The target is a DUF302 domain-containing protein from Halomonas sp.

Target sequence: MSWLLEALREAVEAEGMFIVTEAGPTEAAANRGVVIPGNRVIGVFRNDYAVEILRLSVPAMVEAPIRFYVTENEDGSATPSWKTPSHVLAPYLEEGGDALAEIGHELDAVFDAIAHRAVERID

Starting minibinder sequence: QKPKIDDDEFFFMRGFFRKIIAKMREDSPKEDIELFIKGFKYLLENYEISEETQKKIEEFIRELEELLSQ

Predicted complex (target, then binder):
Amino acid sequence: MSWLLEALREAVEAEGMFIVTEAGPTEAAANRGVVIPGNRVIGVFRNDYAVEILRLSVPAMVEAPIRFYVTENEDGSATPSWKTPSHVLAPYLEEGGDALAEIGHELDAVFDAIAHRAVERID
Amino acid sequence: QKPKIDDDEFFFMRGFFRKIIAKMREDSPKEDIELFIKGFKYLLENYEISEETQKKIEEFIRELEELLSQ
Repeated sequence: MSWLLEALREAVEAEGMFIVTEAGPTEAAANRGVVIPGNRVIGVFRNDYAVEILRLSVPAMVEAPIRFYVTENEDGSATPSWKTPSHVLAPYLEEGGDALAEIGHELDAVFDAIAHRAVERID
Repeated sequence: QKPKIDDDEFFFMRGFFRKIIAKMREDSPKEDIELFIKGFKYLLENYEISEETQKKIEEFIRELEELLSQ
């Protein structure tokens, strides 16, 4: 778990993005007597993308930051997962048009590269 | 019926908002600052939010308005 989190943090910065917030629901569940696999939510963003997205759709503000999820596997390793940025931005495409769709696709590639880099780092 | 932003969700988003405002203090066009003020006002107008969270968003708006006056 912790090795993937460190690799993910480094990969985010290497791809020119920032971790802006983190939260972990696993501790909250344990406090209630429920055991769930380790997991964490990591908010990832960059200022220039934020400005461009808001220029195209002010309502999209509510979707920031876009997120990675990290879940613990049975063998103690961890798996990153995420909703693609293009999926997250899809509700705003009527207003944001092709320009917003293109930003979504660009961010799809960035998030995929972050995950790929993080997984290769922990080998 | 307005959708909600609960306080835990706002706390998660707050990390992003603080970083945006910090960047805008460094050097940003006034039009970008105005854009984020519109974004915060949109959240206030379109979501059910607690009084505590509303005050925090209003503080962010005031911080950005101060930047515009410089």

All structures and outcomes described here are computed predictions, and none has been tested by experiment.

The first mutant changes the binder's methionine 13 to tyrosine and lysine 19 to phenylalanine. Predicted affinity is lower than for the starting design. On the first helix, Tyr13 trades packing against the target's Val62 for hydrogen bonds to that residue's backbone and to Arg67, while Phe19 extends a contact with Val20 to Phe18 and Phe45. These gains may be outweighed by losses elsewhere: the binder's Ile5, Phe16 and Phe17 leave the target's Val62, Ala50 and Met61, respectively.

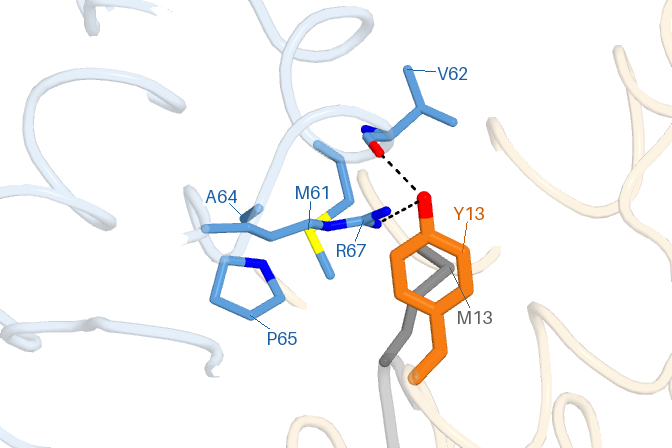
Methionine 13 to tyrosine near Val62, Pro65 and Arg67, with the old side chain gray, the new one orange and target residues blue. Each close-up shows one of several predicted models, with close polar atoms joined by dashes; only those that persist from model to model count as bonds in the text.

Changing glutamate 31 to aspartate, leucine 35 to histidine and tyrosine 42 to serine, all on the second helix, is predicted to be very harmful. No reliable binding pose emerges. In the starting design, Leu35 lies against the target's Leu54 and Arg55, Tyr42 covers Val58 and Pro59, and Glu31 only grazes Arg55. Polar histidine and small serine probably cover this largely nonpolar surface poorly.

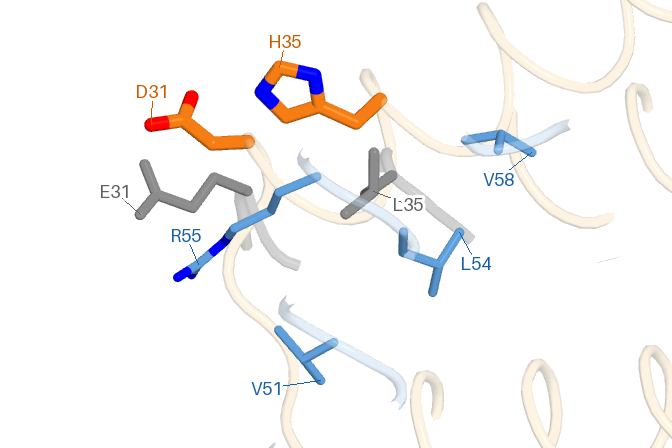
Leucine 35 to histidine and glutamate 31 to aspartate, beside the target's Leu54 and Arg55.

A mutant with phenylalanine 11 to leucine, lysine 38 to proline and glycine 39 to glutamine scores far below the starting design. Its position on the target is uncertain. The original residues make only glancing contacts, so lost packing is an unlikely cause. Proline may disrupt the second helix, or glutamine may crowd the target's Val58 and Met61.

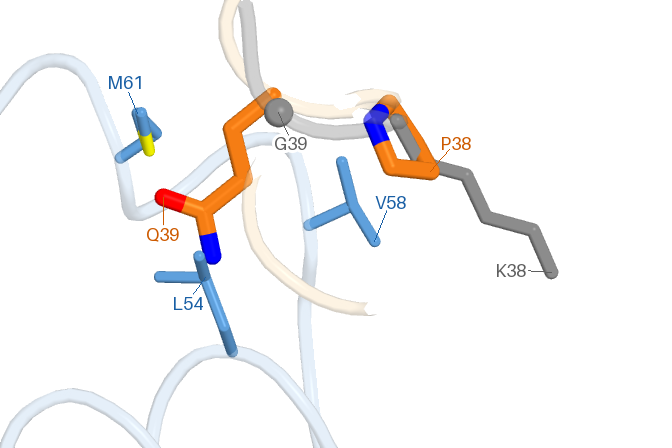
Glycine 39 to glutamine and lysine 38 to proline, overlaid on the earlier pose near the target's Leu54, Val58 and Met61.

Together, aspartate 32 to glutamate, leucine 35 to tryptophan and leucine 43 to histidine are predicted to weaken binding greatly. The complex cannot be modelled with confidence. Glutamate keeps the charge that pairs Asp32 with the target's Arg55, but tryptophan may be too bulky beside Leu54, and histidine is a polar substitute for the leucine touching Val62.

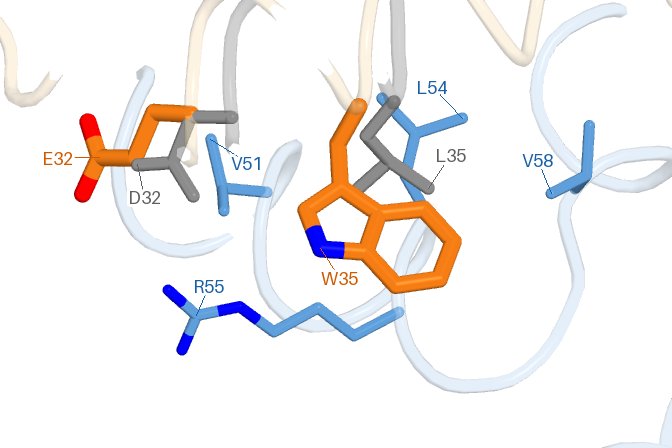
Leucine 35 to tryptophan and aspartate 32 to glutamate, near the target's Val51, Leu54 and Arg55.

With phenylalanine 12 to asparagine and aspartate 32 to lysine, predicted affinity is much lower. Phe12 spreads across the target's strand residues Thr21, Glu22, Ala23, Val41 and Arg67, and reaches Gly43 and Pro65; the small, polar Asn12 touches only Thr21. Lys32 still meets the target's Val51, but its positive charge cannot pair with Arg55. The salt bridge from the binder's Glu9 to Arg67 also disappears. Either mutation could account for much of the decline.

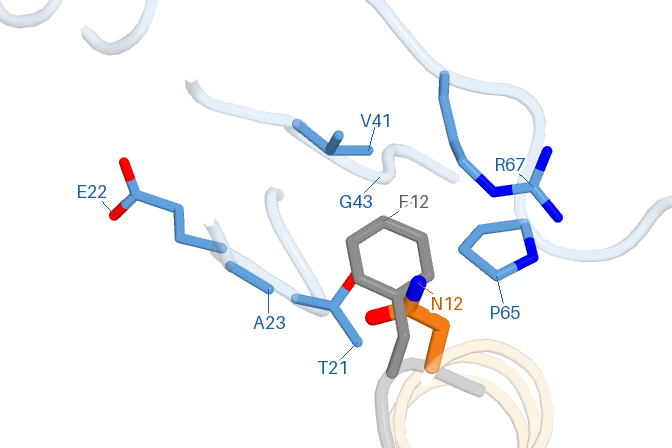
Phenylalanine 12 to asparagine, facing the target's Thr21, Ala23, Val41, Pro65 and Arg67.

The predicted effect of phenylalanine 16 to methionine with lysine 38 to valine is negative, so the starting sequence remains the best design so far. Met16 keeps the ring's contacts with the target's Val20, Phe45, Ala64 and Pro65 but misses Ala50. Val38 packs against the target's Val58, which lysine only brushed. The lost ring may matter, as may valine's low preference for helices.

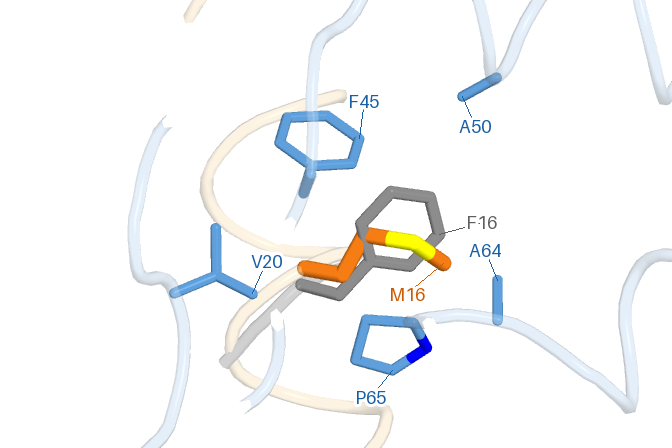
Phenylalanine 16 to methionine among the target's Val20, Phe45, Ala50, Ala64 and Pro65.

Combining methionine 13 to tyrosine, phenylalanine 16 to methionine and lysine 19 to phenylalanine is predicted to strengthen binding, and all three mutations are carried forward. Tyr13 now both packs against the target's Val62 and hydrogen-bonds to its backbone. Phe19 covers the target's Phe18, Val20, Phe45 and Asn47, and the binder's Ile20 shifts from Asn47 to Phe45. Only Met16 distinguishes this mutant from the first, so methionine helps in this setting, perhaps because its flexible chain accommodates the new rings on either side.

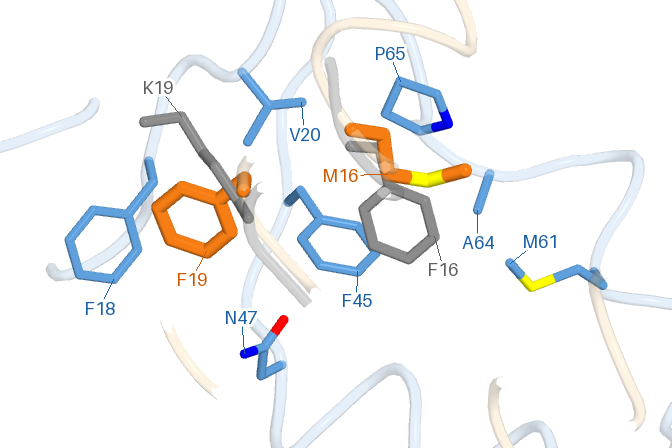
Phenylalanine 16 to methionine and lysine 19 to phenylalanine, near the target's Phe18, Val20, Phe45 and Pro65.

The mutant with methionine 16 to leucine and tyrosine 42 to phenylalanine scores below the best design so far. Leu16 still meets the target's Val20, Phe45, Ala64 and Pro65, and Phe42 still covers Val58 and Pro59, so the contacts do not explain the drop. Leucine's branching or the missing tyrosine hydroxyl could be responsible.

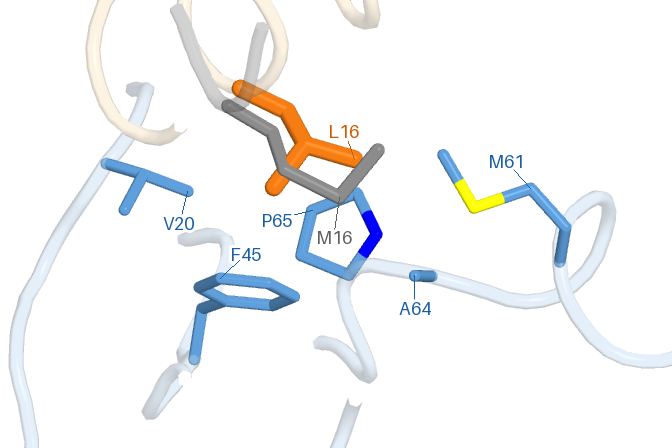
Methionine 16 to leucine among the target's Val20, Phe45, Ala64 and Pro65.

Phenylalanine 12 to tryptophan with tyrosine 13 to arginine leaves predicted affinity about unchanged, and the pair is not kept. Trp12 covers the same target patch as phenylalanine and adds a backbone hydrogen bond to Thr21. Arg13 preserves the bond to the target's Val62 backbone, but loses packing and brings a positive charge close to Arg67. A gain and a loss may be cancelling.

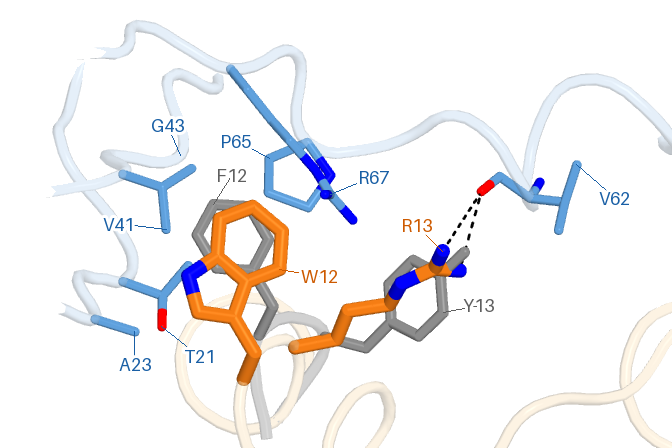
Phenylalanine 12 to tryptophan and tyrosine 13 to arginine, beside the target's Thr21, Val62 and Arg67.

Replacing two residues, phenylalanine 11 to histidine and aspartate 32 to leucine, is predicted to be harmful. His11 loses the contact with the target's Ala23. Leu32 packs against the target's Asn47, Ala50 and Val51 but gives up the Arg55 salt bridge. The binder's Phe12 and Met16 also lose some packing, and the new nonpolar contacts apparently do not compensate.

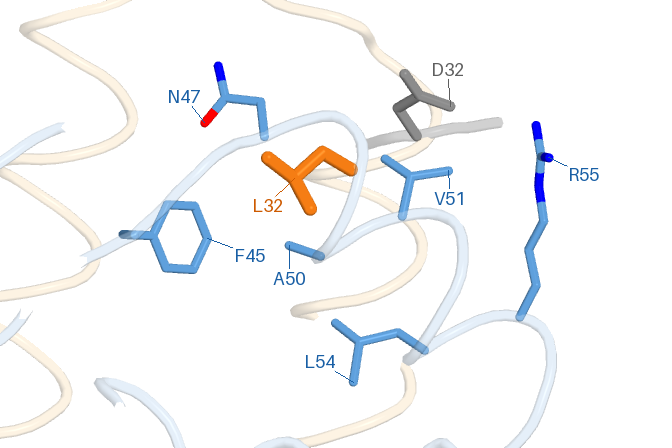
Aspartate 32 to leucine, near the target's Asn47, Ala50, Val51 and Arg55.

Predicted affinity is lower for phenylalanine 12 to tyrosine with phenylalanine 40 to leucine. Of the broad target patch under Phe12, Tyr12 retains only Ala23 and Val41, while Leu40 loses the hold that phenylalanine had on Met61. Since tryptophan fits at position 12, tyrosine's difficulty is more plausibly the placement of its hydroxyl than its size.

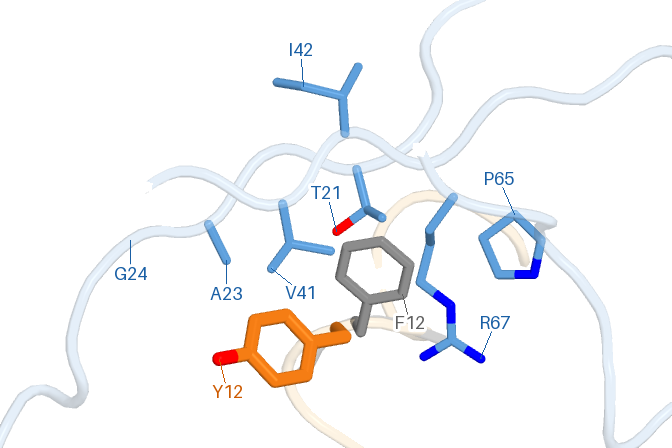
Phenylalanine 12 to tyrosine, beside the target's Thr21, Ala23, Val41 and Arg67.

Glutamate 9 to tryptophan, leucine 35 to tyrosine and lysine 38 to phenylalanine have a strongly negative predicted effect. No dependable pose is found. In the best design so far, Glu9 has no steady partner and Lys38 just brushes the target's Val58, whereas Leu35 packs against Leu54 and Arg55. Rings on neighboring turns at positions 35 and 38 may crowd this target helix.

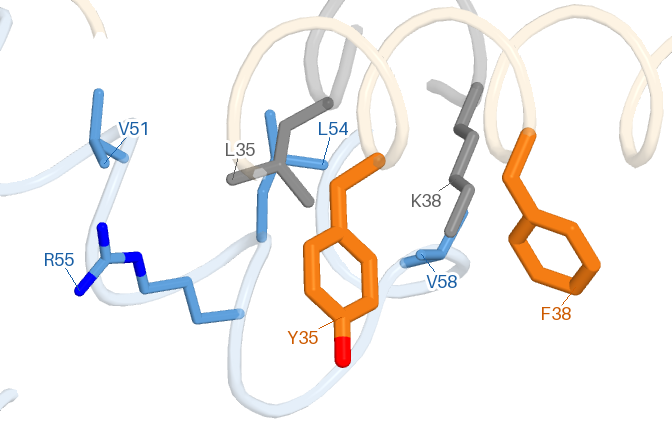
Leucine 35 to tyrosine and lysine 38 to phenylalanine, along the target's Leu54, Arg55 and Val58.

A mutant carrying glutamate 9 to asparagine, tyrosine 13 to lysine and leucine 35 to glutamate scores far below the best design so far. Its placement is also unresolved. Lys13 could repel the target's Arg67, although the mutant with Arg13 tolerated that charge. Glu35 might pair with the target's Arg55, but it would put a charge against nonpolar Leu54, which seems the likelier problem.

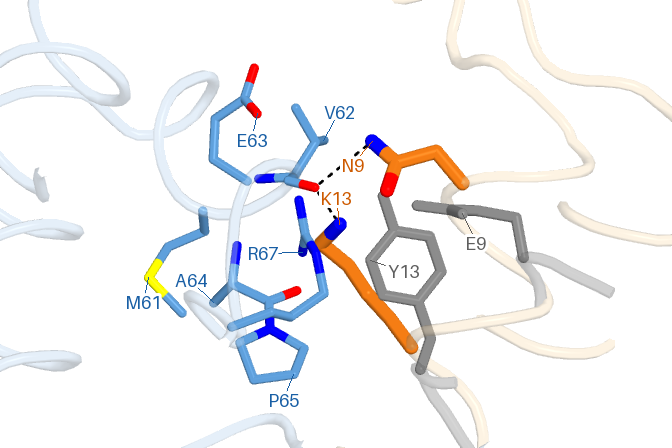
Tyrosine 13 to lysine and glutamate 9 to asparagine, near the target's Val62, Pro65 and Arg67.

The combination of phenylalanine 11 to histidine, glycine 15 to tyrosine and methionine 16 to isoleucine is predicted to weaken binding sharply. His11 leaves the target's Ala23 and only skims Thr21, against which Tyr15 now packs. Ile16 keeps methionine's partners. So little contact is lost that the size of the drop is unexplained, though a ring replacing glycine or a branched residue at position 16 could strain the fit.

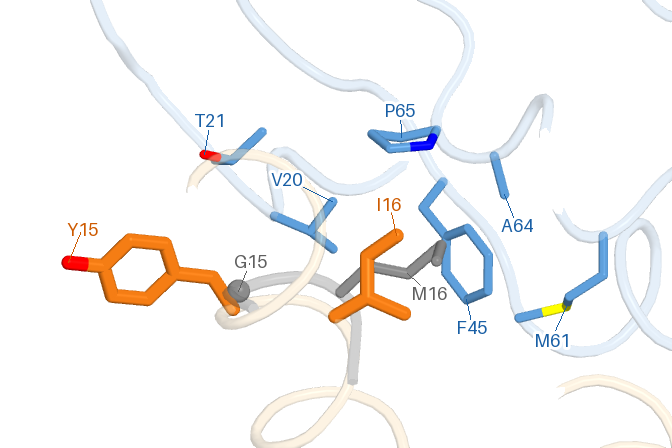
Methionine 16 to isoleucine and glycine 15 to tyrosine, near the target's Val20, Thr21 and Phe45.

For isoleucine 49 to phenylalanine with threonine 53 to aspartate, predicted affinity is higher, and both mutations join the best design so far. Neither position, one in a loop and the other in the third helix, steadily touches the target before or after. The only new contact is between the binder's Phe36 and the target's Asn47. Any benefit is probably indirect, perhaps through the binder's own fold.

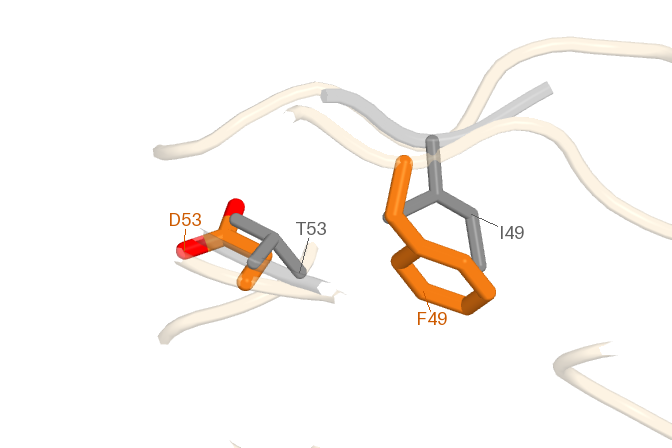
Isoleucine 49 to phenylalanine and threonine 53 to aspartate, with no target residue close enough to draw.

Lysine 23 to glutamine with glutamate 26 to lysine is predicted to be harmless but no real gain, and is not retained. Gln23 rests against the target's Asn47 as lysine does, suggesting that this contact needs no charge. Position 26 makes no lasting contact in either form.

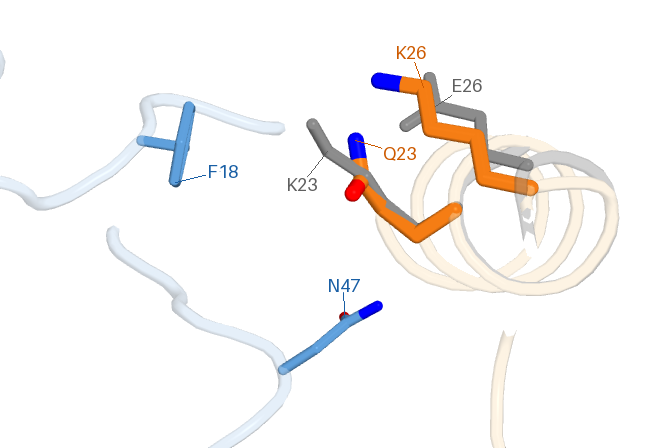
Lysine 23 to glutamine and glutamate 26 to lysine, with the target's Phe18 and Asn47.

The predicted effect of glycine 39 to alanine with glutamine 54 to arginine is roughly neutral, and neither is kept. Alanine's methyl group turns light contacts with the target's Leu54 and Met61 into packing, while the binder's Arg54, like the glutamine, has no steady partner. The binder's Phe36 loses the target's Asn47, which may offset the gain.

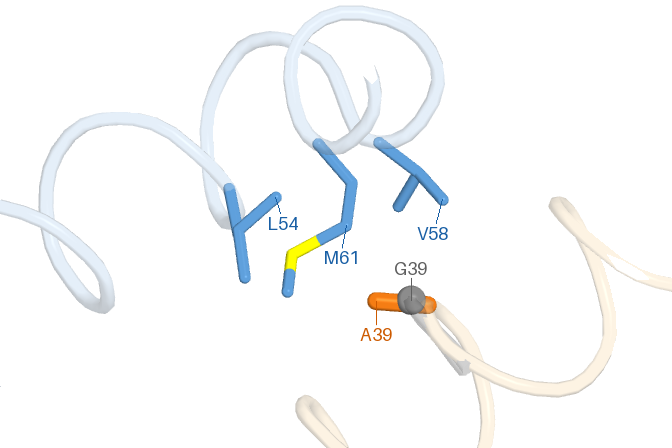
Glycine 39 to alanine, facing the target's Leu54, Val58 and Met61.

The best design overall carries Tyr13, Met16, Phe19, Phe49 and Asp53. Its predicted affinity is far higher than that of the starting design, and its interface is modelled with confidence.

Final sequence: QKPKIDDDEFFFYRGMFRFIIAKMREDSPKEDIELFIKGFKYLLENYEFSEEDQKKIEEFIRELEELLSQ

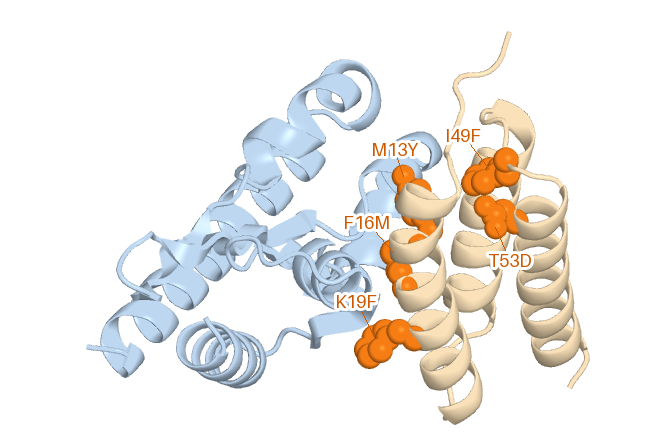
The final complex, with the target pale blue, the binder pale orange and side chains that differ from the start as orange spheres.

The predictions favor a largely nonpolar face built from two binder helices. On the first, position 12 suits phenylalanine or tryptophan over the target's Thr21, Ala23 and Val41, with Phe11 alongside. Tyr13, Met16 and Phe19 work as a set: a hydrogen-bonding ring at the target's Val62, a flexible chain against Phe45, Ala64 and Pro65, and a ring over Phe18 and Val20.

On the second helix, the favored design keeps Leu35, Phe36, Phe40, Tyr42 and Leu43 along the target's surface from Ala50 to Val62, with glycine or alanine at position 39. Acidic Asp32 and Glu9 pair with the target's Arg55 and Arg67, though the Glu9 bridge comes and goes. Away from the interface, Phe49 and Asp53 are favored as a pair.

The predictions argue against asparagine or tyrosine at binder position 12, histidine at 11, branched side chains at 16, loss of the acid at 32, polar or bulky replacements for Leu35, and proline within the second helix. Each of these appears only alongside other mutations, so its individual cost remains uncertain.